# Sequence Changes in a Minibinder Against an Omp10-Homolog Lipoprotein

The target is an outer membrane lipoprotein omp10 homolog from Pseudomonadota; the sequence may be one domain of it. The binder is a 69-residue minibinder.

Target sequence: MKPFAILTLLATAAALASCQSQPRELRPMSSAPQATGVEGSWVDPNGIVSTFAGGTFSTRTTDTNQLLASGNYVNVSPTLVEINMTSLVRNTQSKVNCALATPAQLNCTTDSGAQFSLARRG

Starting binder sequence: SRAEEIIEELKRRGELSDKGAKILRNYIRNYLAGKASRKQFRRVMRFFFTPKLSELADLIERQKRALQQ

A model of the two together, with the target as the first chain:
Amino acid sequence: MKPFAILTLLATAAALASCQSQPRELRPMSSAPQATGVEGSWVDPNGIVSTFAGGTFSTRTTDTNQLLASGNYVNVSPTLVEINMTSLVRNTQSKVNCALATPAQLNCTTDSGAQFSLARRG
Amino acid sequence: SRAEEIIEELKRRGELSDKGAKILRNYIRNYLAGKASRKQFRRVMRFFFTPKLSELADLIERQKRALQQ
């Protein structure tokens, strides 16, 4: 006779499926490469292109591809980036804070107070 | 030339690195050759603290007009 050794072990392991039910906060997650939002190339109205890739920042002219500044960036939040860049002409460092106003528009302020906006290229 | 005098003065004062001077000369050359727009030239000069480079920018603008006559 093998009675049902009903081991009433409290198997609460079935609650692990609830971790997947977070669809509300991050519907845009279908575009995972866009989670930071800043990676890619961005252009200003004067034809200066800025590129964000893998923590590296650079700024070049679109017509002559002249490098003007380079540096690094860190994501402060999904919509906020802090850039530490070096002007190659003066060999000076500056900080630029940029915010994603939309997935295609970046609004930036330099530490000197200059404000500018970039449009995603492409 | 006057443009080179300005560049060397800035280097002497420590306001322009040797690499920076080469970049600036290369960009000025490209601008005079018609490879860069006036809008980009003005923005580039502003990146380099244009108040100290204003005479150079004016000189280059005049030289470009003379070449286009």
């Amino acid at each position: 006779m093998k009675p049902f050794a009903i081991l009433t072990l409290l198997a609460t392991a079935a609650a692990l499926a609830s971790c997947q039910s977070q669809p509300r906060e991050l519907r845009p997650m279908s575009s995972a490469p866009q989670a930071t939002g800043v990676e890619g190339s961005w252009v200003d109205p004067n034809g200066i292109v800025s590129t964000f890739a893998g923590g590296t920042f650079s700024t070049r002219t679109t017509d002559t591809n002249q490098l003007l500044a380079s540096g690094n960036y860190v994501n402060v939040s999904p919509t906020l980036v802090e850039i530490n860049m070096t002007s190659l002409v003066r060999n000076t460092q500056s900080k630029v804070n940029c915010a994603l106003a939309t997935p295609a528009q970046l609004n930036c302020t330099t530490d000197s107070g200059a404000q500018f906006s970039l449009a995603r290229r492409g | 030339s006057r443009a080179e005098e300005i560049i060397e003065e800035l280097k002497r004062r420590g306001e322009l690195s040797d690499k920076g001077a080469k970049i600036l000369r290369n960009y000025i050359r490209n601008y005079l050759a018609g490879k860069a727009s006036r809008k980009q030239f003005r923005r580039v000069m502003r990146f380099f603290f244009t108040p100290k480079l204003s005479e150079l920018a004016d000189l280059i603008e005049r030289q470009k007009r003379a070449l286009q006559q």

All structures here are modelled, and every change in binding is a computed expectation, not a laboratory observation.

The site on the target combines strand residues (G47, I48, T61, L68, N91) with loop residues (P45, N46, D63, T64, Q66, L67, L88, V89, R90). It is mostly small, polar or greasy, with acidic D63 inside it and D44 at its edge. In the starting model, binder loop residues L16 and S17 meet target V89. Helix 2 of the binder supplies I23, N26, Y27 and N30, which face target Q66, L88, V89, T61 and T64. Binder S37, in the next loop, reaches D63, and helix 3 supplies Q40, R43, V44 and F48. Each variant below is compared with the baseline, the best design so far.

## 1. L16Q/S17L

Both edits fall in the binder loop before helix 2. L16 packs against target V89, and S17 forms a backbone-to-backbone hydrogen bond with the same residue. Assuming the binder acquires L16Q/S17L, the complex with the target is predicted to be less stable. The baseline is unchanged. The model finds no dependable pose, so new contacts cannot be read. Polar Q16 is probably a poorer partner for greasy V89, though the two edits are not separated.

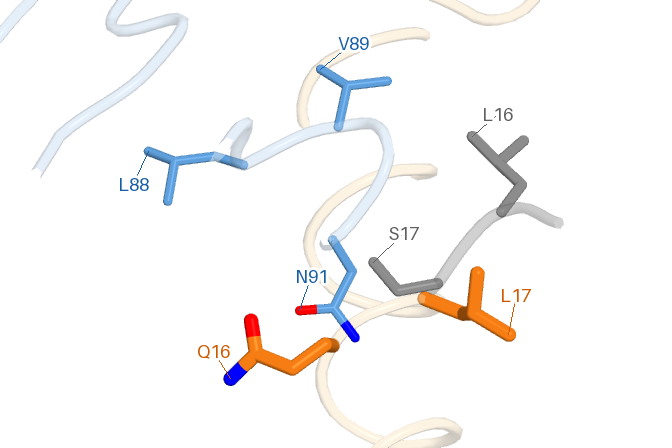
Close-up of L16Q and S17L with target L88, V89 and N91; old side chains are gray, new ones orange and target residues blue. Dashes in these pictures mark polar contacts in a single prediction; the text counts only contacts that most of the models share.

## 2. R43V/F48L

Both edits are in helix 3. R43 packs on target N46 and D44 and forms a salt bridge with D44; F48 packs on L68. Consider R43V/F48L, which is predicted to leave binding about as it was. The baseline stays in place. V43 now touches N46 and I48, while L48 shifts to V89. The likely reason is exchange: a charge pair is lost, but nonpolar contacts replace it.

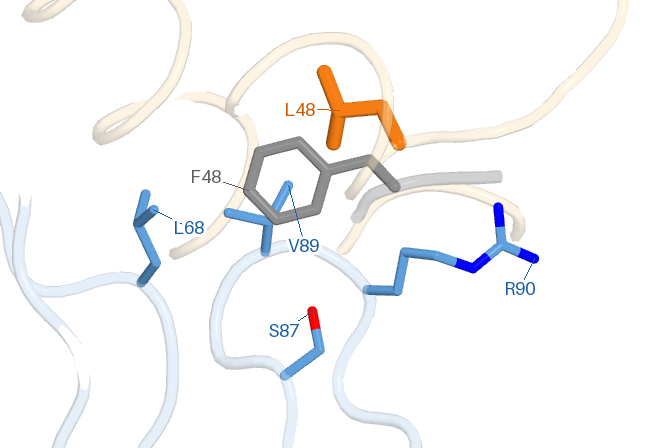
Close-up of F48L with target L68, S87, V89 and R90.

## 3. Q40R/F49Y

Q40, in helix 3, packs on target G47, I48, T61 and D63 and hydrogen-bonds to D63. F49, near the end of that helix, only grazes R90. Q40R/F49Y on the target: probable impairment, by prediction. The edits are not carried forward. The interface is not modelled with confidence. R40 could in principle pair with acidic D63, so charge alone does not explain the result, and the contacts offer no answer.

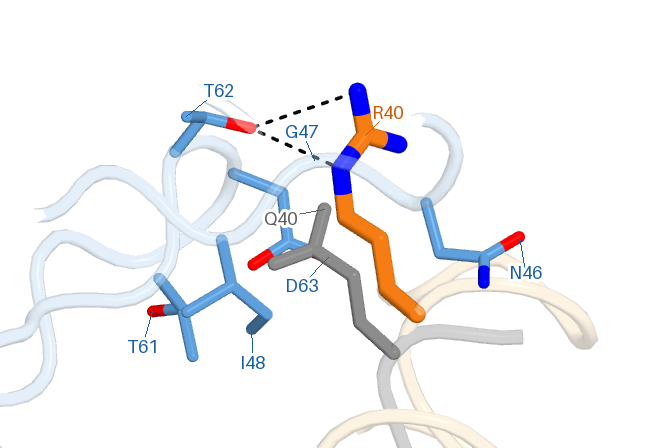
Close-up of Q40R with target N46, G47, I48, T61, T62 and D63.

## 4. Q40F/R43N

The same Q40 contacts are at stake, along with the R43 packing on D44 and N46 and its salt bridge to D44. Assuming the binder acquires Q40F/R43N, the complex is predicted to be less stable, and the baseline is kept. No trustworthy placement emerges. The pair removes both the Q40 amide and the R43 charge, which may cost polar contacts with D63 and D44; which edit matters more is unresolved.

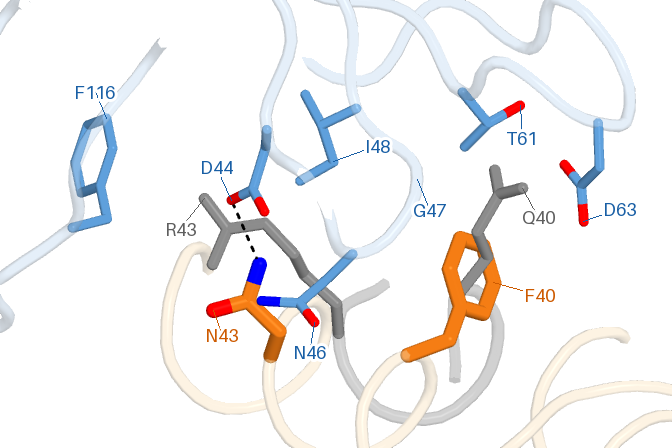
Close-up of Q40F and R43N with target D44, N46, G47, I48, T61, D63 and F116.

## 5. Q40L/F48W

Here Q40 again gives up its hydrogen bond to D63, and F48, packed on L68, becomes a larger aromatic. Consider Q40L/F48W, which is expected to leave binding roughly level. The baseline remains. L40 keeps the packing on G47, I48, T61 and D63, and W48 reaches L68 and S87, while the S17 backbone bond to V89 disappears. Retained packing probably offsets the lost polar contacts.

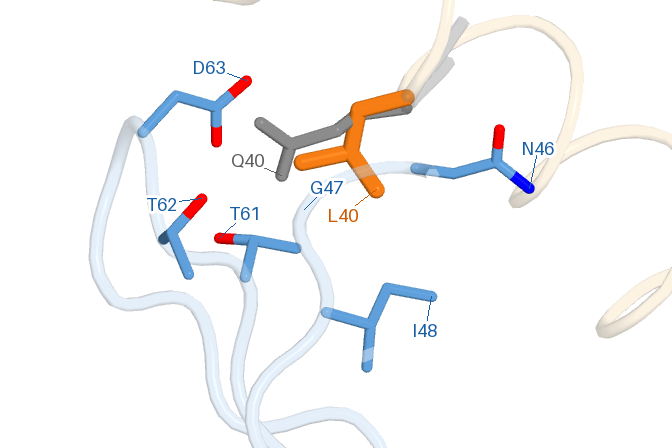
Close-up of Q40L with target N46, G47, I48, T61, T62 and D63.

## 6. G20Y

G20 lies early in helix 2, where it comes only marginally close to target L88 and V89. The edit replaces the smallest residue with a large aromatic one. G20Y on the target: probable impairment, as modelled. The baseline does not move. The model gives no reliable pose. As G20Y is the only edit, the loss belongs to it, and the bulk of tyrosine close to L88 and V89 is the likely cause.

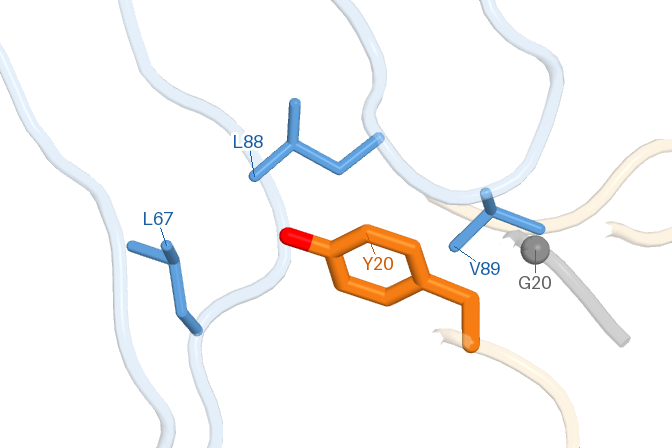
Close-up of G20Y with target L67, L88 and V89.

## 7. R43Q

This single edit removes the positive charge of R43, which packs on D44 and N46 and forms a salt bridge with D44. Assuming the binder acquires R43Q, the complex is predicted to be about as stable as before, so the baseline is retained. Q43 hydrogen-bonds to D44 and N46 and packs on N46 and I48. Glutamine's polar amide probably makes up for the missing charge.

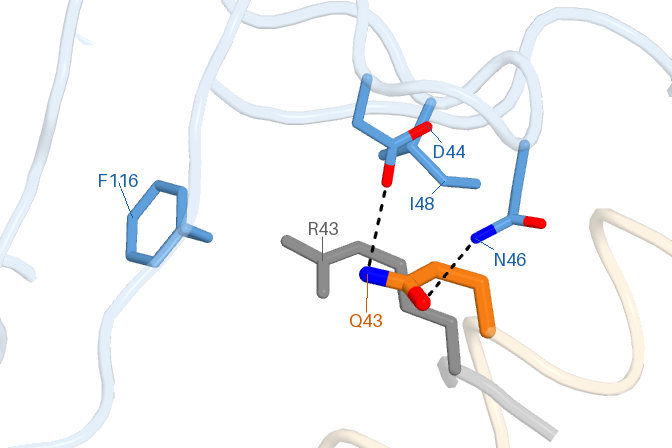
Close-up of R43Q with target D44, N46, I48 and F116.

## 8. F47K/T50G

F47, in helix 3, barely approaches target M85, and T50, in the loop after it, has no steady target contact. Consider F47K/T50G, which is predicted to improve binding. This variant becomes the baseline. K47 forms a salt bridge with D44, while G50 only skims R90. Binder K19 also gains packing on L88, and R43 a hydrogen bond to the backbone of P45. Opposite charges at K47 and D44 are a plausible reason, but T50G is not tested alone.

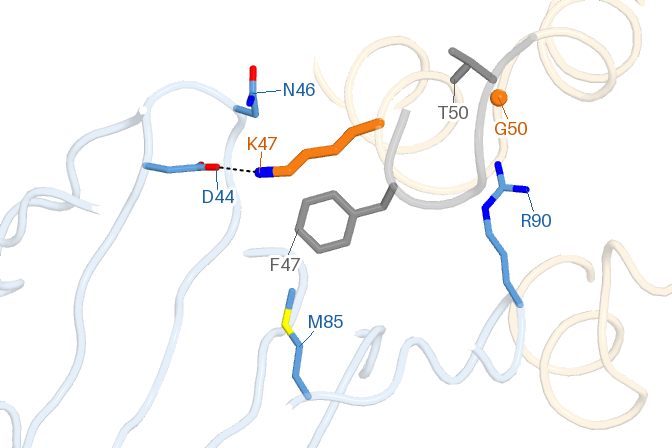
Close-up of F47K and T50G with target D44, N46, M85 and R90.

## 9. N30E/Q40E

N30, in helix 2, packs on target T64. In the new baseline Q40 hydrogen-bonds to T62, D63 and the backbone of G47, and packs on G47 and D63. N30E/Q40E on the target: probable large impairment, by prediction. Neither edit is kept. The contacts cannot be modelled reliably. Adding two negative charges near acidic D63 probably creates repulsion, though the share of each is unknown.

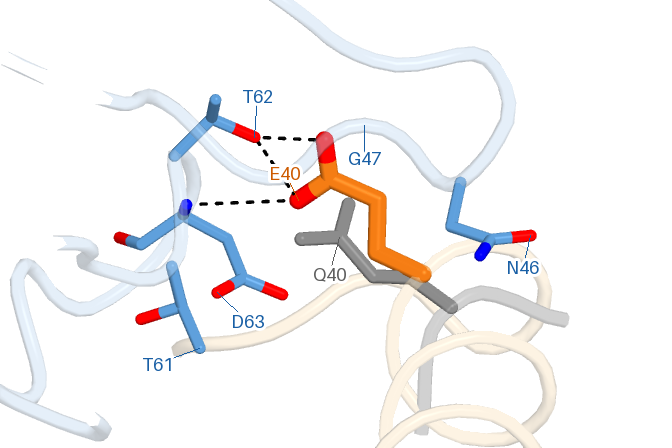
Close-up of Q40E with target N46, G47, T61, T62 and D63.

## 10. E15T/R43E

E15, in the loop before helix 2, lies at the fringe of V89 and R90. R43 packs on N46 and hydrogen-bonds to the backbone of P45. Assuming the binder acquires E15T/R43E, the complex is predicted to be less stable, and the baseline holds. E43 still hydrogen-bonds to N46 and packs on N46 and I48, but sits close to D44. That like-charge pairing is the probable problem, with any effect of E15T unresolved.

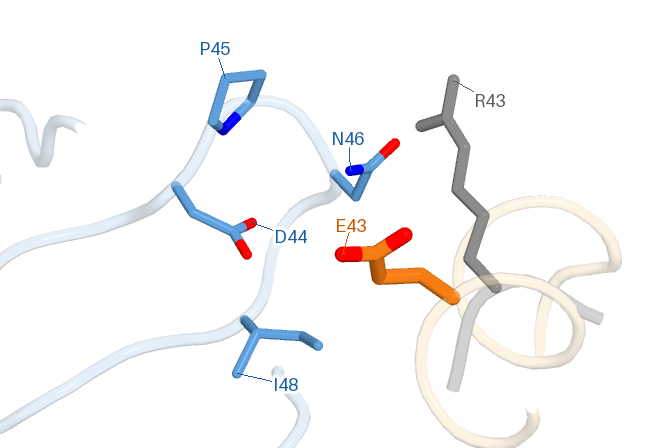
Close-up of R43E with target D44, P45, N46 and I48.

## 11. Y27F/Q40N

Y27, in helix 2, packs on T61 and T64 and hydrogen-bonds to D63. Q40 keeps its polar contacts with G47, T62 and D63. Consider Y27F/Q40N, which is expected to worsen binding; the edits are dropped. The modelled pose is too uncertain to interpret. Phenylalanine lacks the hydroxyl of Y27, and asparagine is shorter than glutamine, so both edits may weaken polar contact with the D63 region.

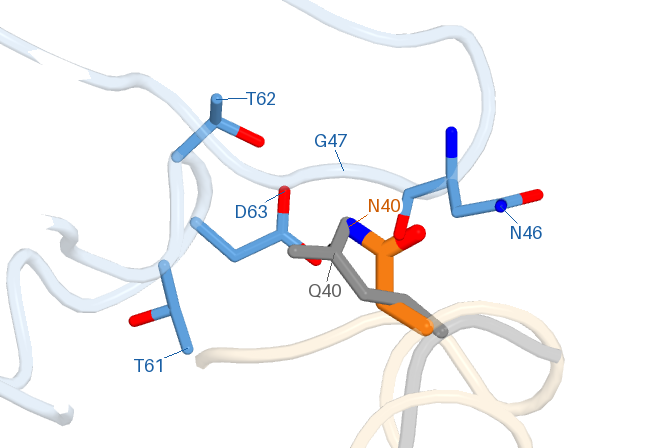
Close-up of Q40N with target N46, G47, T61, T62 and D63.

## 12. G20N/K47E

G20 now forms a backbone-to-backbone hydrogen bond with L88, and K47 holds its salt bridge with D44. G20N/K47E on the target: probable large impairment, as computed. The baseline stays. No pose can be relied on. K47E turns an attraction to D44 into a likely repulsion, while G20N adds bulk beside L88; the contributions are not separated.

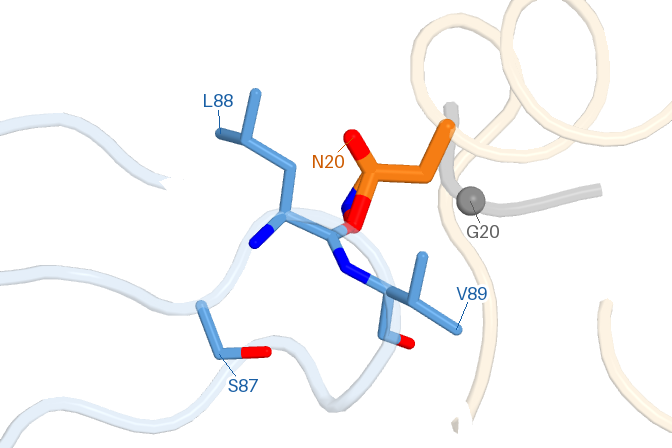
Close-up of G20N with target S87, L88 and V89.

## 13. E15M/Y27H

E15 has only slight contact with V89 and R90, whereas Y27 packs on T61 and T64 and hydrogen-bonds to D63. Assuming the binder acquires E15M/Y27H, the complex is predicted to be much less stable. The baseline is not replaced. The model is unsure of the binding pose. Histidine is smaller than tyrosine and probably fills the Y27 position less well, but E15M may also contribute.

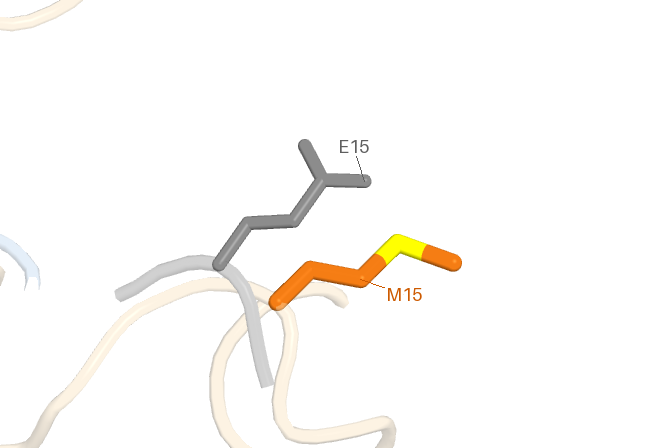
Close-up of E15M, with the variant laid onto the earlier design's pose; no target residue is close enough to be drawn.

## 14. I23V/Q40W

I23, in helix 2, packs on Q66 and L88, and Q40 makes its network with G47, T62 and D63. Consider I23V/Q40W, which is predicted to worsen binding greatly. Both edits are set aside. No firm contacts can be assigned. Tryptophan is much larger than glutamine and may crowd this spot, while valine offers slightly less greasy surface than isoleucine.

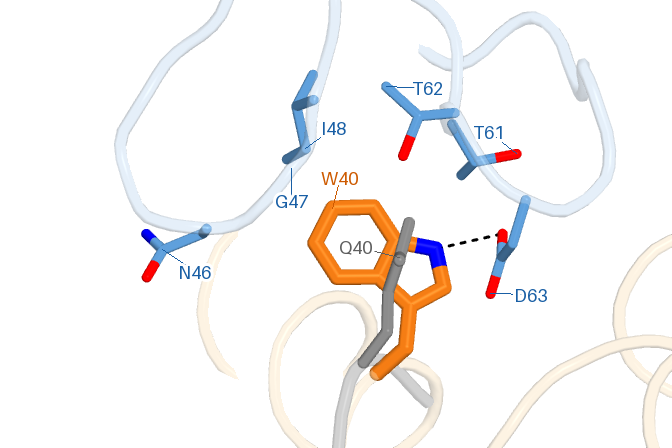
Close-up of Q40W with target N46, G47, I48, T61, T62 and D63.

## 15. L16Y/N30T

L16 packs on V89, and N30 packs on T64. L16Y/N30T on the target: probable impairment, by prediction. The baseline carries on. The pose is again unclear. Tyrosine is bulkier and more polar than leucine, which may suit V89 less well; N30T could equally be responsible.

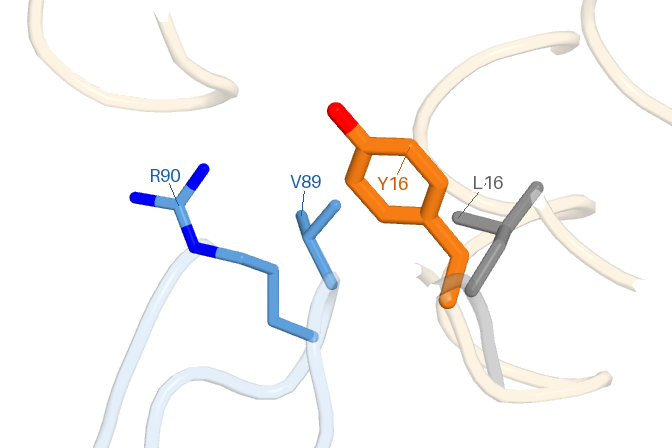
Close-up of L16Y with target V89 and R90.

## 16. K19R/Q40F

K19, in helix 2, packs on L88. Q40 hydrogen-bonds to T62, D63 and the backbone of G47. Assuming the binder acquires K19R/Q40F, the complex is predicted to be more stable, and this variant becomes the baseline. R19 keeps the L88 contact, F40 packs on N46 and G47, and S37 gains packing and a backbone hydrogen bond to D63. Aromatic packing by F40 may replace the lost polar contacts, but the edits share any credit.

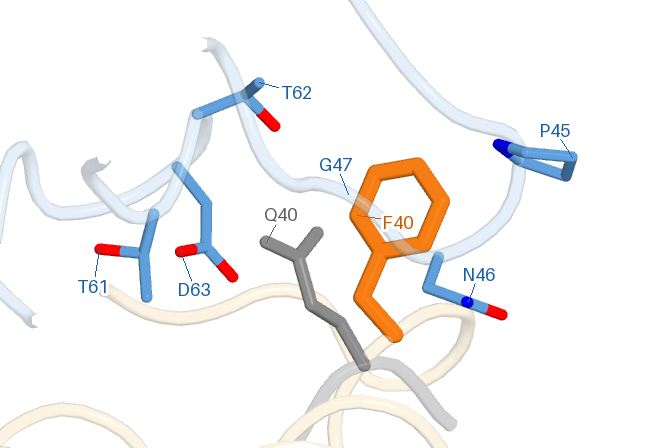
Close-up of Q40F with target P45, N46, G47, T61, T62 and D63.

## 17. F48A

F48, in helix 3, packs on target I48 and L68; the edit cuts it down to a methyl group. Consider F48A, which is predicted to improve binding greatly. It is carried forward as the baseline. A48 still touches L68, and Y27 gains packing on D63, but V44 loses T61 and K47 loses its salt bridge with D44. The credit is F48A's alone, yet this contact tally does not explain so large a gain.

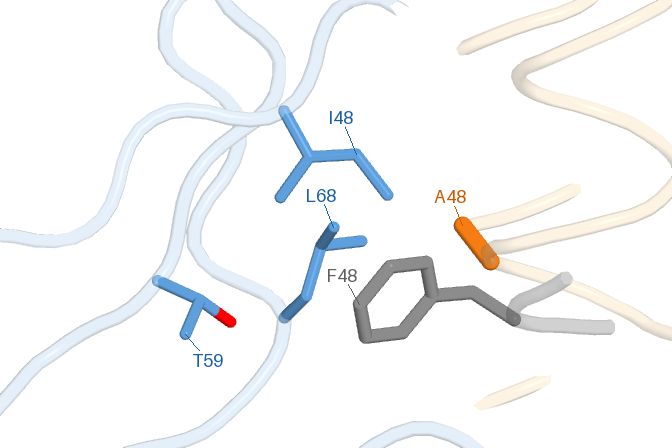
Close-up of F48A with target I48, T59 and L68.

## 18. N30R/R43N

N30 packs on T64, while R43 packs on N46 and hydrogen-bonds to the backbone of P45. N30R/R43N on the target: probable large impairment, as modelled. The baseline stands. R30 forms a salt bridge with D63 and keeps T64; N43 packs on N46 and hydrogen-bonds to its backbone. K47 regains D44, but S17 loses R90 and N26 loses its hydrogen bond to Q66. The new charge pairs apparently do not compensate.

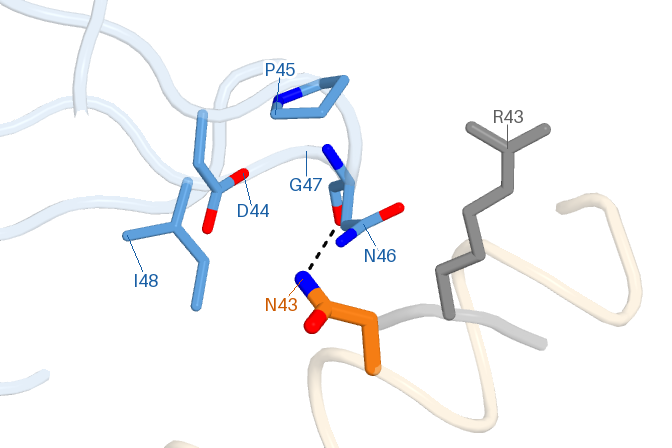
Close-up of R43N with target D44, P45, N46, G47 and I48.

## 19. N30R

This variant makes the helix 2 edit alone, again replacing an N30 that packs on T64. Assuming the binder acquires N30R, the complex is predicted to be much less stable, so the edit is rejected. R30 again pairs with D63 and packs on T64, and F40 gains D63. Lost are S17 packing on R90, the N26 hydrogen bond to Q66 and the S37 backbone bond to D63. N30R is therefore harmful by itself in the model, probably because one charge pair does not repay those losses.

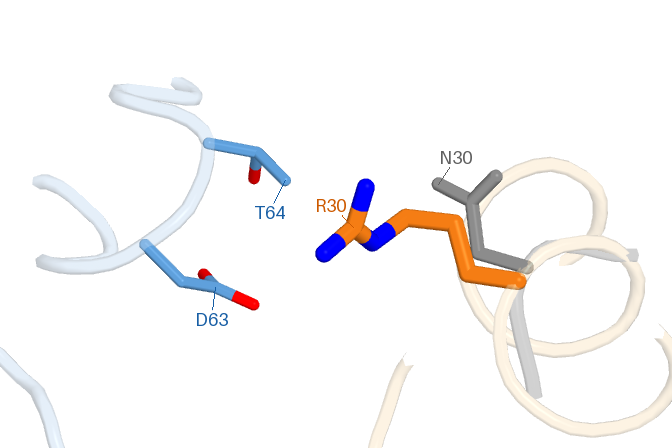
Close-up of N30R with target D63 and T64, with the old binder laid onto the new pose.

## Final design and what this target wants

The best design overall is the F48A variant, which carries K19R, Q40F, F47K, F48A and T50G and is predicted to bind far better than the start.

Final binder sequence: SRAEEIIEELKRRGELSDRGAKILRNYIRNYLAGKASRKFFRRVMRKAFGPKLSELADLIERQKRALQQ

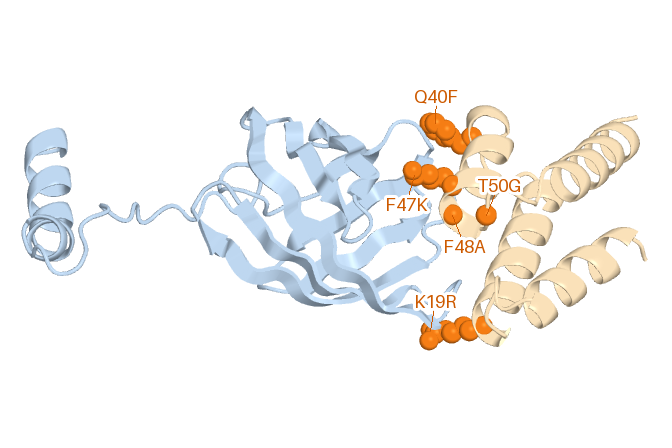
The whole final complex, with the target pale blue, the binder pale orange and the side chains that differ from the start as orange spheres.

The predictions favor a helix 2 face kept largely intact. Glycine suits position 20, beside L88: tyrosine alone is harmful there, and asparagine fails in a pair. Y27 combines an aromatic ring with a hydrogen bond to D63, and both replacements fail, though only in pairs. N30 should stay small and neutral; arginine is clearly unfavorable despite reaching D63. I23 and N26 contact Q66, and I23 also meets L88. In the preceding loop, greasy L16 and small S17 look worth keeping, with less certainty because their edits are always paired.

On helix 3, position 40 depends on context. Phenylalanine appears in one losing pair and one winning pair, leucine is tolerated, and arginine, glutamate, asparagine and tryptophan all appear in losing pairs. Position 43 accepts glutamine, and valine in a pair, but glutamate beside D44 is best avoided. Lysine is favored over glutamate at 47, although its salt bridge with D44 is absent from the final model. Position 48 gives the clearest single gain: small alanine is strongly favored, while leucine and tryptophan, each in a pair, bring no change.

The broad lesson is to match greasy or compact side chains to L68, L88 and V89, to keep polar contacts around D63 and Q66, and to keep negative charge away from D44 and D63. A new salt bridge is not enough if it costs the contacts around it.